Fitting a minibinder to the VapC45 PIN-like domain

A protein surface that mixes oily, aromatic and charged groups poses a chemical puzzle: a partner has to displace water from the nonpolar parts without stranding the charges beside them. Here that surface belongs to a VapC45 PIN-like domain-containing protein from Enterobacterales, possibly shown as just one domain, and the partner is a 67-residue minibinder with two helices.

Target sequence: MSLDTADFPLVWMRRNGRDTQAELAEFSALLARAEPFVLMTDRSVGDEGEEHDRDARTQVALWKRDNRAALKRWAKGMIMLEPDDAKRVAAEAFAEYGAKFWGYPILVAADEAAGRMLALTLLSK

Starting binder: SDEDEISFEELEEKHEELKPRLAEKTRKDLREAFGGDESEEVKEIIEKGAKDSVKALEEFFYRLLSI

Predicted starting complex, target first:
Amino acid sequence: MSLDTADFPLVWMRRNGRDTQAELAEFSALLARAEPFVLMTDRSVGDEGEEHDRDARTQVALWKRDNRAALKRWAKGMIMLEPDDAKRVAAEAFAEYGAKFWGYPILVAADEAAGRMLALTLLSK
Amino acid sequence: SDEDEISFEELEEKHEELKPRLAEKTRKDLREAFGGDESEEVKEIIEKGAKDSVKALEEFFYRLLSI
């Protein structure tokens, strides 16, 4: 995963999936900007086996513990794009638990235009 | 609050709980859409739909973990 900040405060998550430490460092740098943002992701993220490495889970958990305050303050949410209506219902059902894991709202949108509107709503809060 | 946050293990447990429920909901919805048609062709479509819905849920699980 890499974070594309060209459209800040909309931050696009692009899959490149190499190294958990590098991914967390990018996220830390994003939080260090100390500006509100919304994460945007599409189907390209999570397509392929980011099969759970036990070490990666531990790294994420420790990082999240250390960055909880910054996450709560600056990460206004995540928008997951899913155009298929039935799959979108499934995504919405699971997003509630994802939000409890990350500490920010996770919303699902059918397309980029809808996703941008939701992101602007999250940023206005 | 401590009770609002869940762990990796809890997230994974909820994911596993949702899979069979989503599959069955998908089967019920498709059976209704096909008016109770019991042909083998329709049964195969229904099972593929249920499998696809679980696969979609798995993809969202990994998307949530891909920071």
């Amino acid at each position: 995963m890499s974070l594309d900040t060209a459209d800040f405060p909309l931050v696009w998550m692009r899959r490149n999936g190499r190294d958990t430490q590098a991914e967390l460092a990018e996220f830390s740098a994003l939080l260090a900007r100390a500006e509100p943002f919304v994460l945007m992701t599409d189907r390209s993220v999570g397509d392929e086996g980011e099969e759970h490495d036990r070490d990666a889970r531990t790294q994420v958990a420790l990082w999240k513990r250390d960055n909880r305050a910054a996450l709560k303050r600056w990460a206004k949410g995540m928008i997951m794009l899913e155009p298929d209506d039935a799959k979108r219902v499934a995504a919405e059902a699971f997003a509630e638990y994802g939000a409890k894991f990350w500490g920010y709202p996770i919303l699902v949108a059918a397309d980029e235009a809808a996703g941008r509107m939701l992101a602007l709503t999250l940023l206005s809060k | 609050s401590d009770e609002d946050e869940i762990s990796f293990e809890e997230l994974e447990e909820k994911h596993e709980e949702l899979k069979p429920r989503l599959a069955e909901k998908t089967r019920k919805d498709l059976r209704e859409a096909f008016g109770g048609d019991e042909s083998e062709e329709v049964k195969e479509i229904i099972e593929k739909g249920a499998k696809d819905s679980v696969k979609a849920l798995e993809e969202f699980f990994y998307r949530l973990l891909s920071i």

All structures and outcomes here are computed predictions, untested in the laboratory. Each variant carries changes to the template, meaning the best binder so far, beginning with the sequence above.

How would binding shift if the binder took on L65→G/I67→G? L65, on helix 2, rests against target F101, while the terminal I67 touches target M1, L24, F27, V60 and W102.

Result: It would likely weaken, so the template stays. No reliable bound arrangement emerges, leaving the new contacts unknown. Glycine has no side chain, so lost nonpolar packing is a plausible cause.

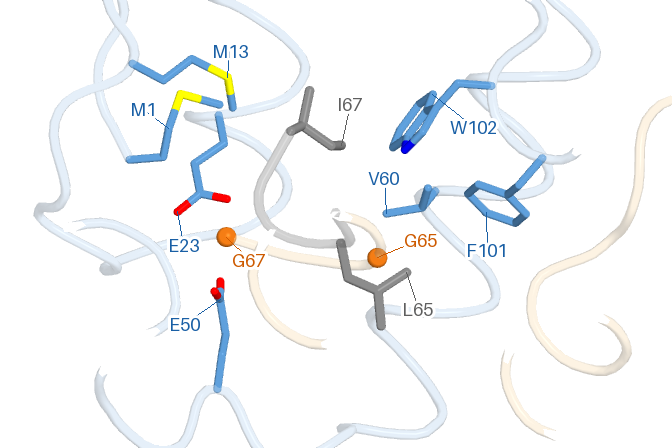
L65→G/I67→G, overlaid on the template's pose near target V60, F101 and W102, with old side chains gray, new ones orange and target residues blue. In every panel, a dashed line is a polar contact in that particular model; only those that persist from model to model count as bonds in the text.

If we introduce L57→T/E59→R on helix 2, does binding go down? L57 lies against target F94, and E59 only grazes target G46.

Result: No, it is predicted to hold about steady, and the template is kept. T57 meets target A90 instead, and R59 brushes target G46 and D47. Binder R63 trades packing with target R43 for a hydrogen bond to the target's V45 backbone, so gains and losses may cancel.

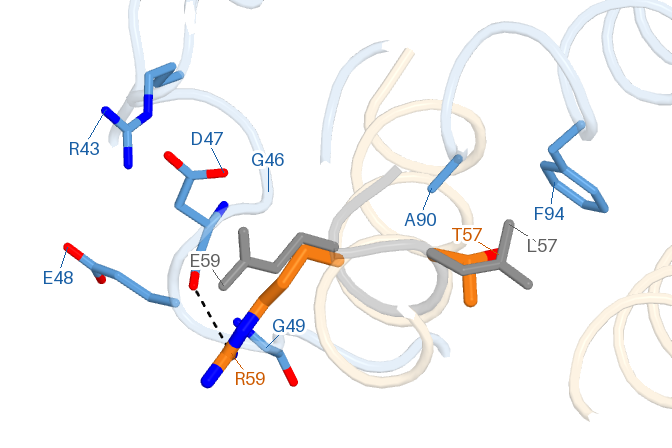
L57→T/E59→R with target G46, D47, A90 and F94.

What does Y62→R/L65→Q do to affinity? On helix 2, Y62 touches target H52 and L65 touches target F101.

Result: It raises predicted affinity, and this variant becomes the template. R62 has no lasting partner, Q65 takes over target H52, and binder R63 gains a hydrogen bond to target T41 while losing its packing with target R43. These contacts do not clearly explain the gain.

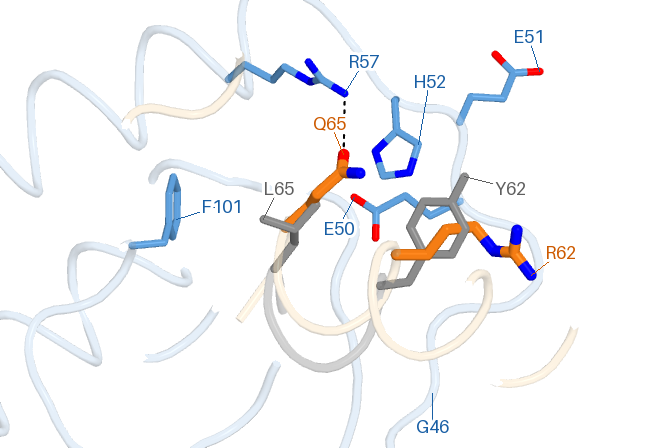
Y62→R/L65→Q with target H52, R57 and F101.

How would binding respond to I6→S/F61→S? I6, in the opening loop, nestles against target Y97, K100 and F101 and shares a backbone hydrogen bond with K100. F61, on helix 2, contacts target F94.

Result: It would probably weaken, and neither change is kept. The variant cannot be placed on the target with confidence. Small, polar serines presumably cover the aromatic surface poorly, though either change could be responsible.

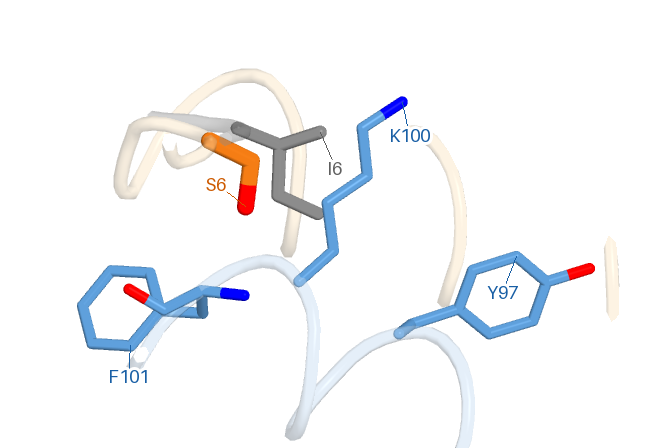
I6→S with target Y97, K100 and F101.

Does binding drop if we introduce D2→A/L18→V? D2, in the opening loop, forms a salt bridge with target R68, and L18, on helix 1, meets target F94 and Y97.

Result: No, it is predicted to rise, and both changes enter the template. A2 makes no stable contact, while V18 still reaches both rings. Binder L64 gains target G98, and binder F60 loses target A90. The smaller valine may let the helices settle differently, but its effect is not isolated.

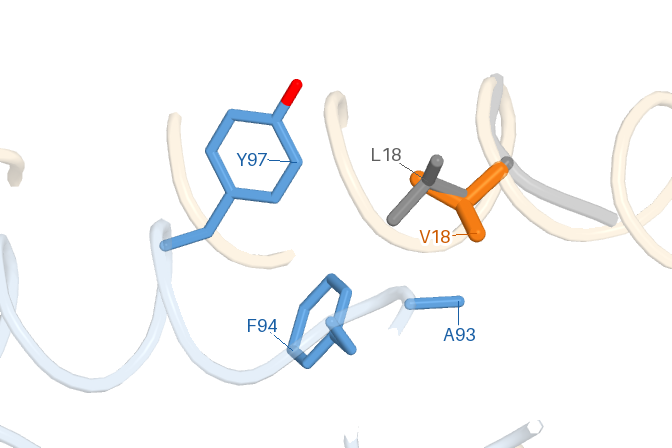
L18→V with target A93, F94 and Y97.

What happens to affinity with L11→I/L64→Q? L11, on helix 1, sits among target F94, Y97 and F101. L64, on helix 2, touches target F94 and G98, and its backbone hydrogen-bonds to target W102.

Result: Modelled affinity falls, and the template stands. Both new residues keep those contacts, and binder R62 adds a salt bridge with target E51. The cost may lie in holding glutamine's polar amide against a nonpolar patch, although isoleucine's different shape could contribute.

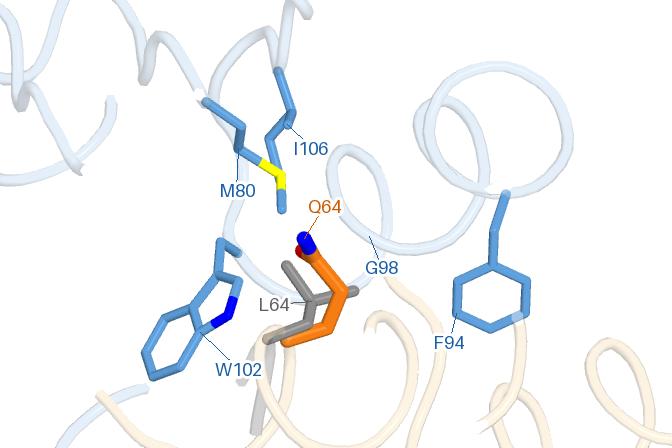
L64→Q with target F94, G98 and W102.

How would binding shift with L64→V/Q65→D? L64 lies against target F94 and G98, and its neighbor Q65 hydrogen-bonds to target R57.

Result: It would likely weaken greatly, so the pair is dropped. V64 keeps target G98 and the backbone bond to target W102, but both it and binder V18 lose target F94. D65 touches target H52 and forms a salt bridge with target R57, which apparently cannot make up for the lost packing.

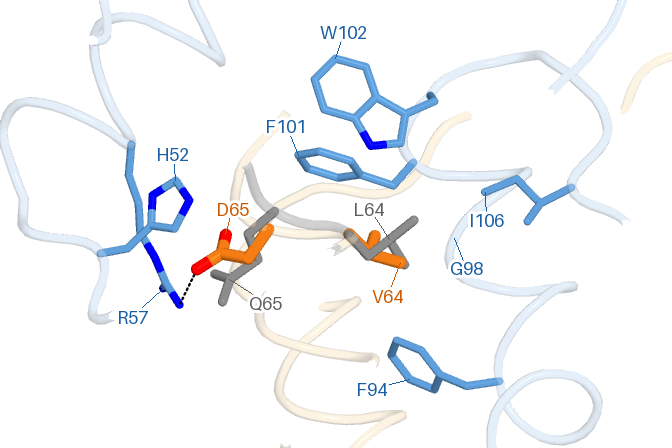
L64→V/Q65→D with target H52, R57, F94 and G98.

If we make F8→L/Q65→L, does binding go down? F8, on helix 1, contacts target R57, V60 and F101, while Q65 has its hydrogen bond to R57.

Result: No, it is expected to go up, making this the new template. L8 rests on target R57 and A61, and the restored L65 on target R57 and F101. The two leucines may jointly cover the hydrocarbon stem of that arginine, but neither can be credited alone.

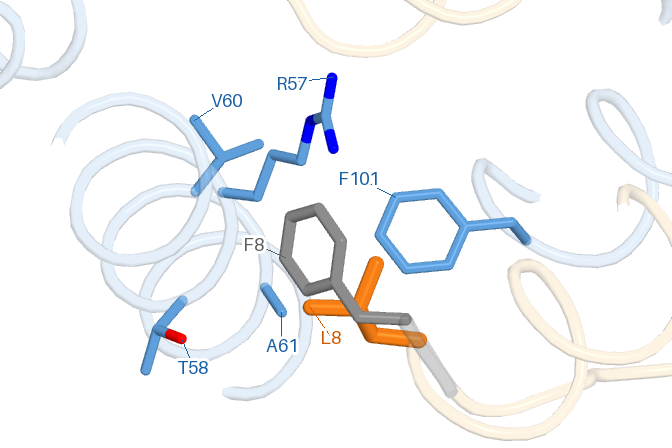
F8→L with target R57, V60, A61 and F101.

What does S53→L/I67→Y do to affinity? S53, on helix 2, just brushes target A90, and I67 now lies against target E23, F27 and W102.

Result: It reduces predicted affinity, and the template is unchanged. L53 reaches target A86, but Y67 only skims target T20 and E23. Tyrosine may be too bulky for the spot isoleucine fills beside the two aromatic residues.

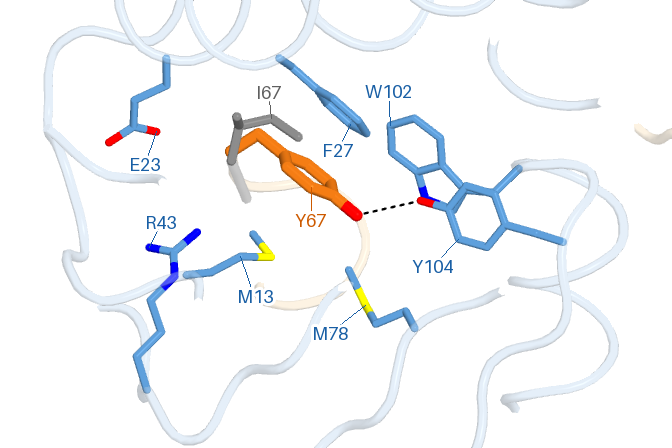
I67→Y with target E23, F27 and W102.

How would binding move if the binder took on K14→M/R62→W? K14, on helix 1, leans on target Y97, while R62 has only glancing contact with target V45, G46 and D47.

Result: It would probably weaken, so neither change carries forward. M14 retains target Y97 and W62 meets target H52 and R57, but binder L64 loses its packing with target W102. The large new ring may nudge helix 2 out of position.

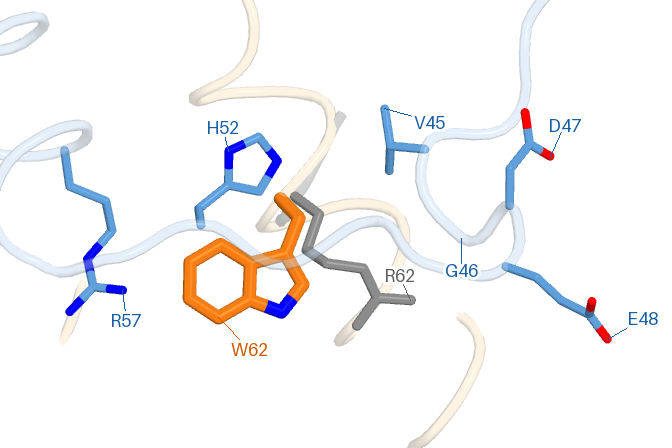
R62→W with target G46, D47, H52 and R57.

Does binding fall with F61→K/R62→D? F61 sits against target F94, and R62 skirts the target loop from V45 to D47.

Result: Yes, it is predicted to drop, and the template remains. K61 still touches target F94 but brings a positive charge close to target R57, a likely source of repulsion. D62 grazes target E50. Binder E59 also loses a salt bridge with target K87, and binder L64 its packing with target W102.

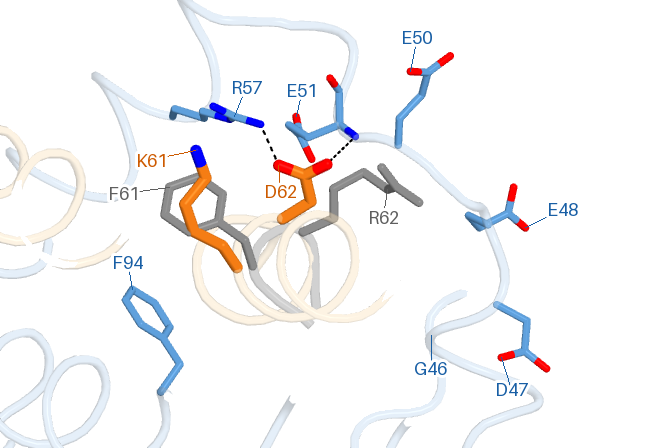
F61→K/R62→D with target E50, R57 and F94.

What is the effect of A2→N/L11→F on affinity? A2 has no regular partner, whereas L11 contacts target F94, Y97 and F101.

Result: Computed affinity falls sharply, and the variant is set aside. N2 is likewise unengaged. F11 keeps leucine's partners and adds target G98, while binder L64 loses its packing with target G98 and W102. This suggests that the larger ring crowds out L64.

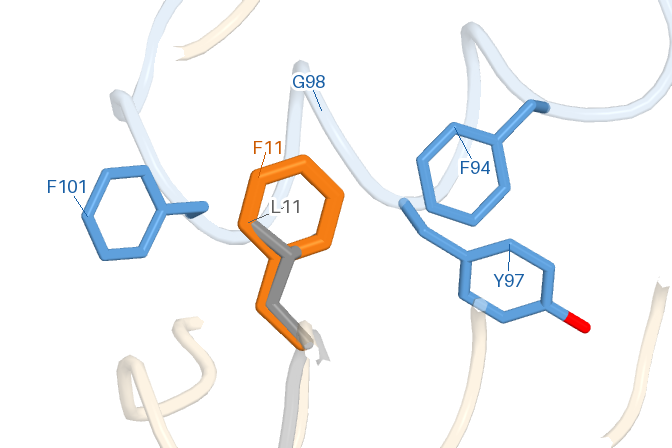
L11→F with target F94, Y97, G98 and F101.

How would binding shift with L11→N/F61→Y? Both original residues touch target F94, and L11 also reaches target Y97 and F101.

Result: It would likely weaken a great deal, leaving the template in place. N11 keeps only target F101, and Y61 meets target R57 instead of F94. Binder H15 and V18 also lose target F94, and binder I6 loses target Y97. Added polarity seems to loosen the whole aromatic patch.

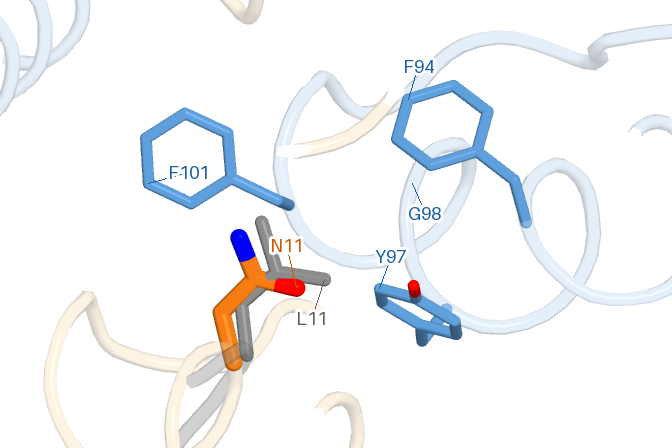
L11→N with target F94, Y97 and F101.

If we introduce E5→G/L11→F, does binding go down? E5, in the opening loop, lies along target R68 and forms a salt bridge with it. L11 occupies the target's aromatic patch.

Result: Yes, it is predicted to drop steeply, and neither change is adopted. G5 loses the bridge and merely brushes target K100. F11 again adds target G98 as binder L64 loses its packing with target G98 and W102, so the same crowding may be at work.

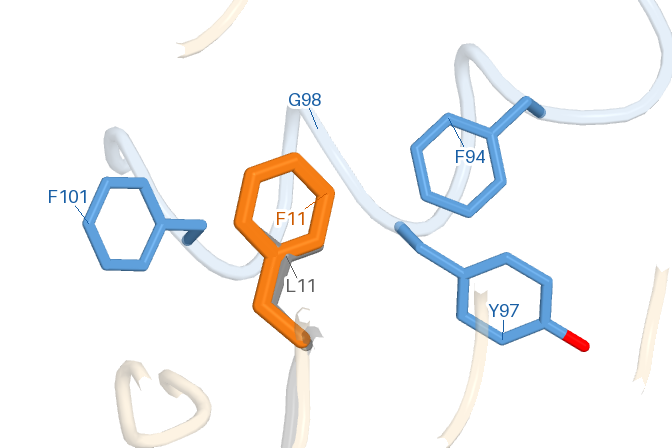
L11→F beside target F94, Y97, G98 and F101.

What does S1→V/E5→W do to affinity? S1, at the binder's tip, hardly touches target K72, and E5 pairs with target R68.

Result: It greatly reduces predicted affinity, so the template stays. V1 finds no steady partner, and W5 lies against target K64, R68 and G103. A neutral ring probably cannot replace a negative charge beside these basic residues, though V1 may share the blame.

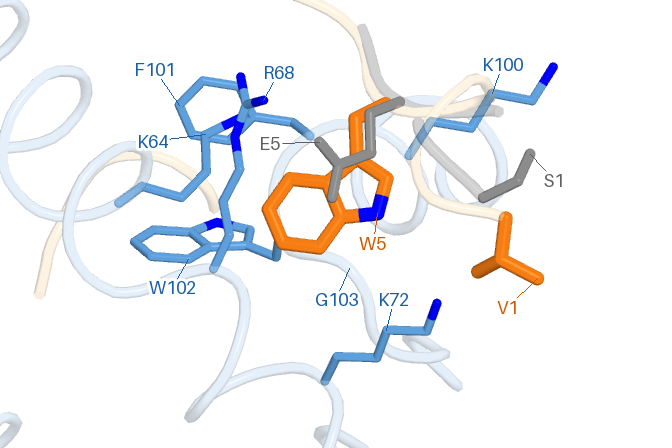
S1→V/E5→W with target K64, R68, K72 and G103.

How would binding respond to L11→F/R63→K? L11 touches target F94, Y97 and F101. R63, on helix 2, hydrogen-bonds to the backbones of target R43 and L81, rests on target M80 and forms a salt bridge with target E82.

Result: It would probably weaken severely, and the template is retained. K63 keeps only target M80, plausibly because lysine lacks arginine's broad fan of hydrogen-bond donors. F11 once more reaches target G98 while binder L64 loses packing, so the lysine's own cost is uncertain.

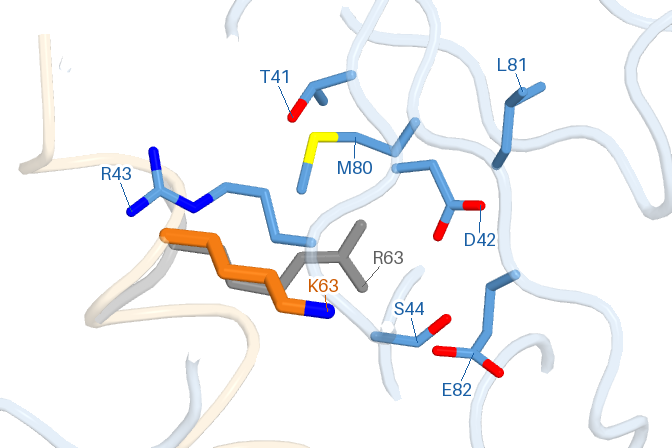
R63→K with target R43, M80, L81 and E82.

Does binding go down with L11→I/H15→M? On helix 1, L11 meets target F94, Y97 and F101, and H15 touches target F94.

Result: No, it is expected to stay about level, and the template is not replaced. I11 and M15 keep the same partners, while binder K14 gains target F94 and binder E5 a salt bridge with target K64. Isoleucine appears tolerated, which points toward glutamine as the trouble in L11→I/L64→Q.

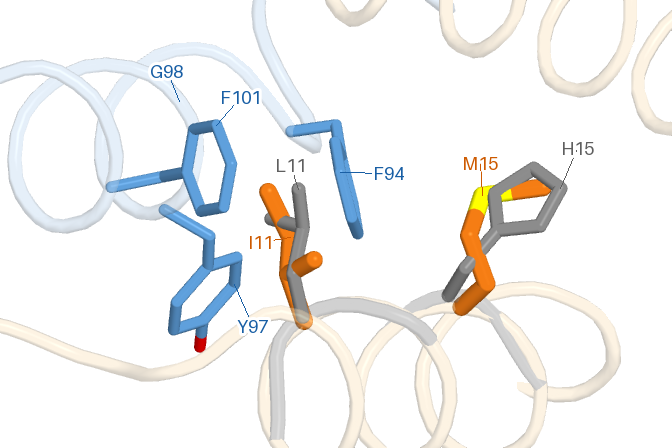
L11→I/H15→M with target F94, Y97 and F101.

The best design overall is the template that F8→L/Q65→L produces, and it is predicted to bind far better than the start. Its net changes are D2→A/F8→L/L18→V/Y62→R, with position 65 back at leucine.

Final binder: SAEDEISLEELEEKHEEVKPRLAEKTRKDLREAFGGDESEEVKEIIEKGAKDSVKALEEFFRRLLSI

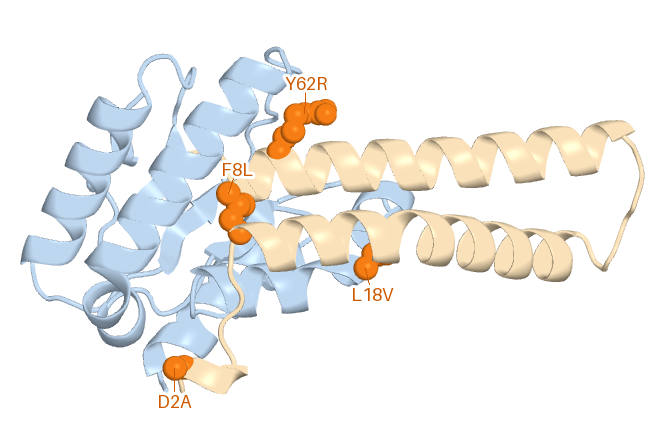
The whole final complex, with the target pale blue, the binder pale orange and side chains that differ from the start as orange spheres.

The predictions favor well-fitted nonpolar side chains over target F94, Y97, G98, F101 and W102. Binder positions 11 and 64 appear central: leucine suits both, and isoleucine seems acceptable at 11. Binder I6, V18, F60, F61, L65 and I67 extend this cover, with L8 alongside on target R57 and A61. At the edges, the predictions favor an acid at binder position 5 facing target R68, and arginine at 63 to engage the target's backbone and E82.

Because the changes come in pairs, advice on single positions is an inference. On the binder, the predictions argue against phenylalanine or asparagine at 11, a shorter or polar residue at 64, polar replacements at 6 and 61, tryptophan or aspartate at 62, and glycine or tyrosine at 67. They favor side chains that cover the target's aromatic patch while leaving their neighbors room to do the same.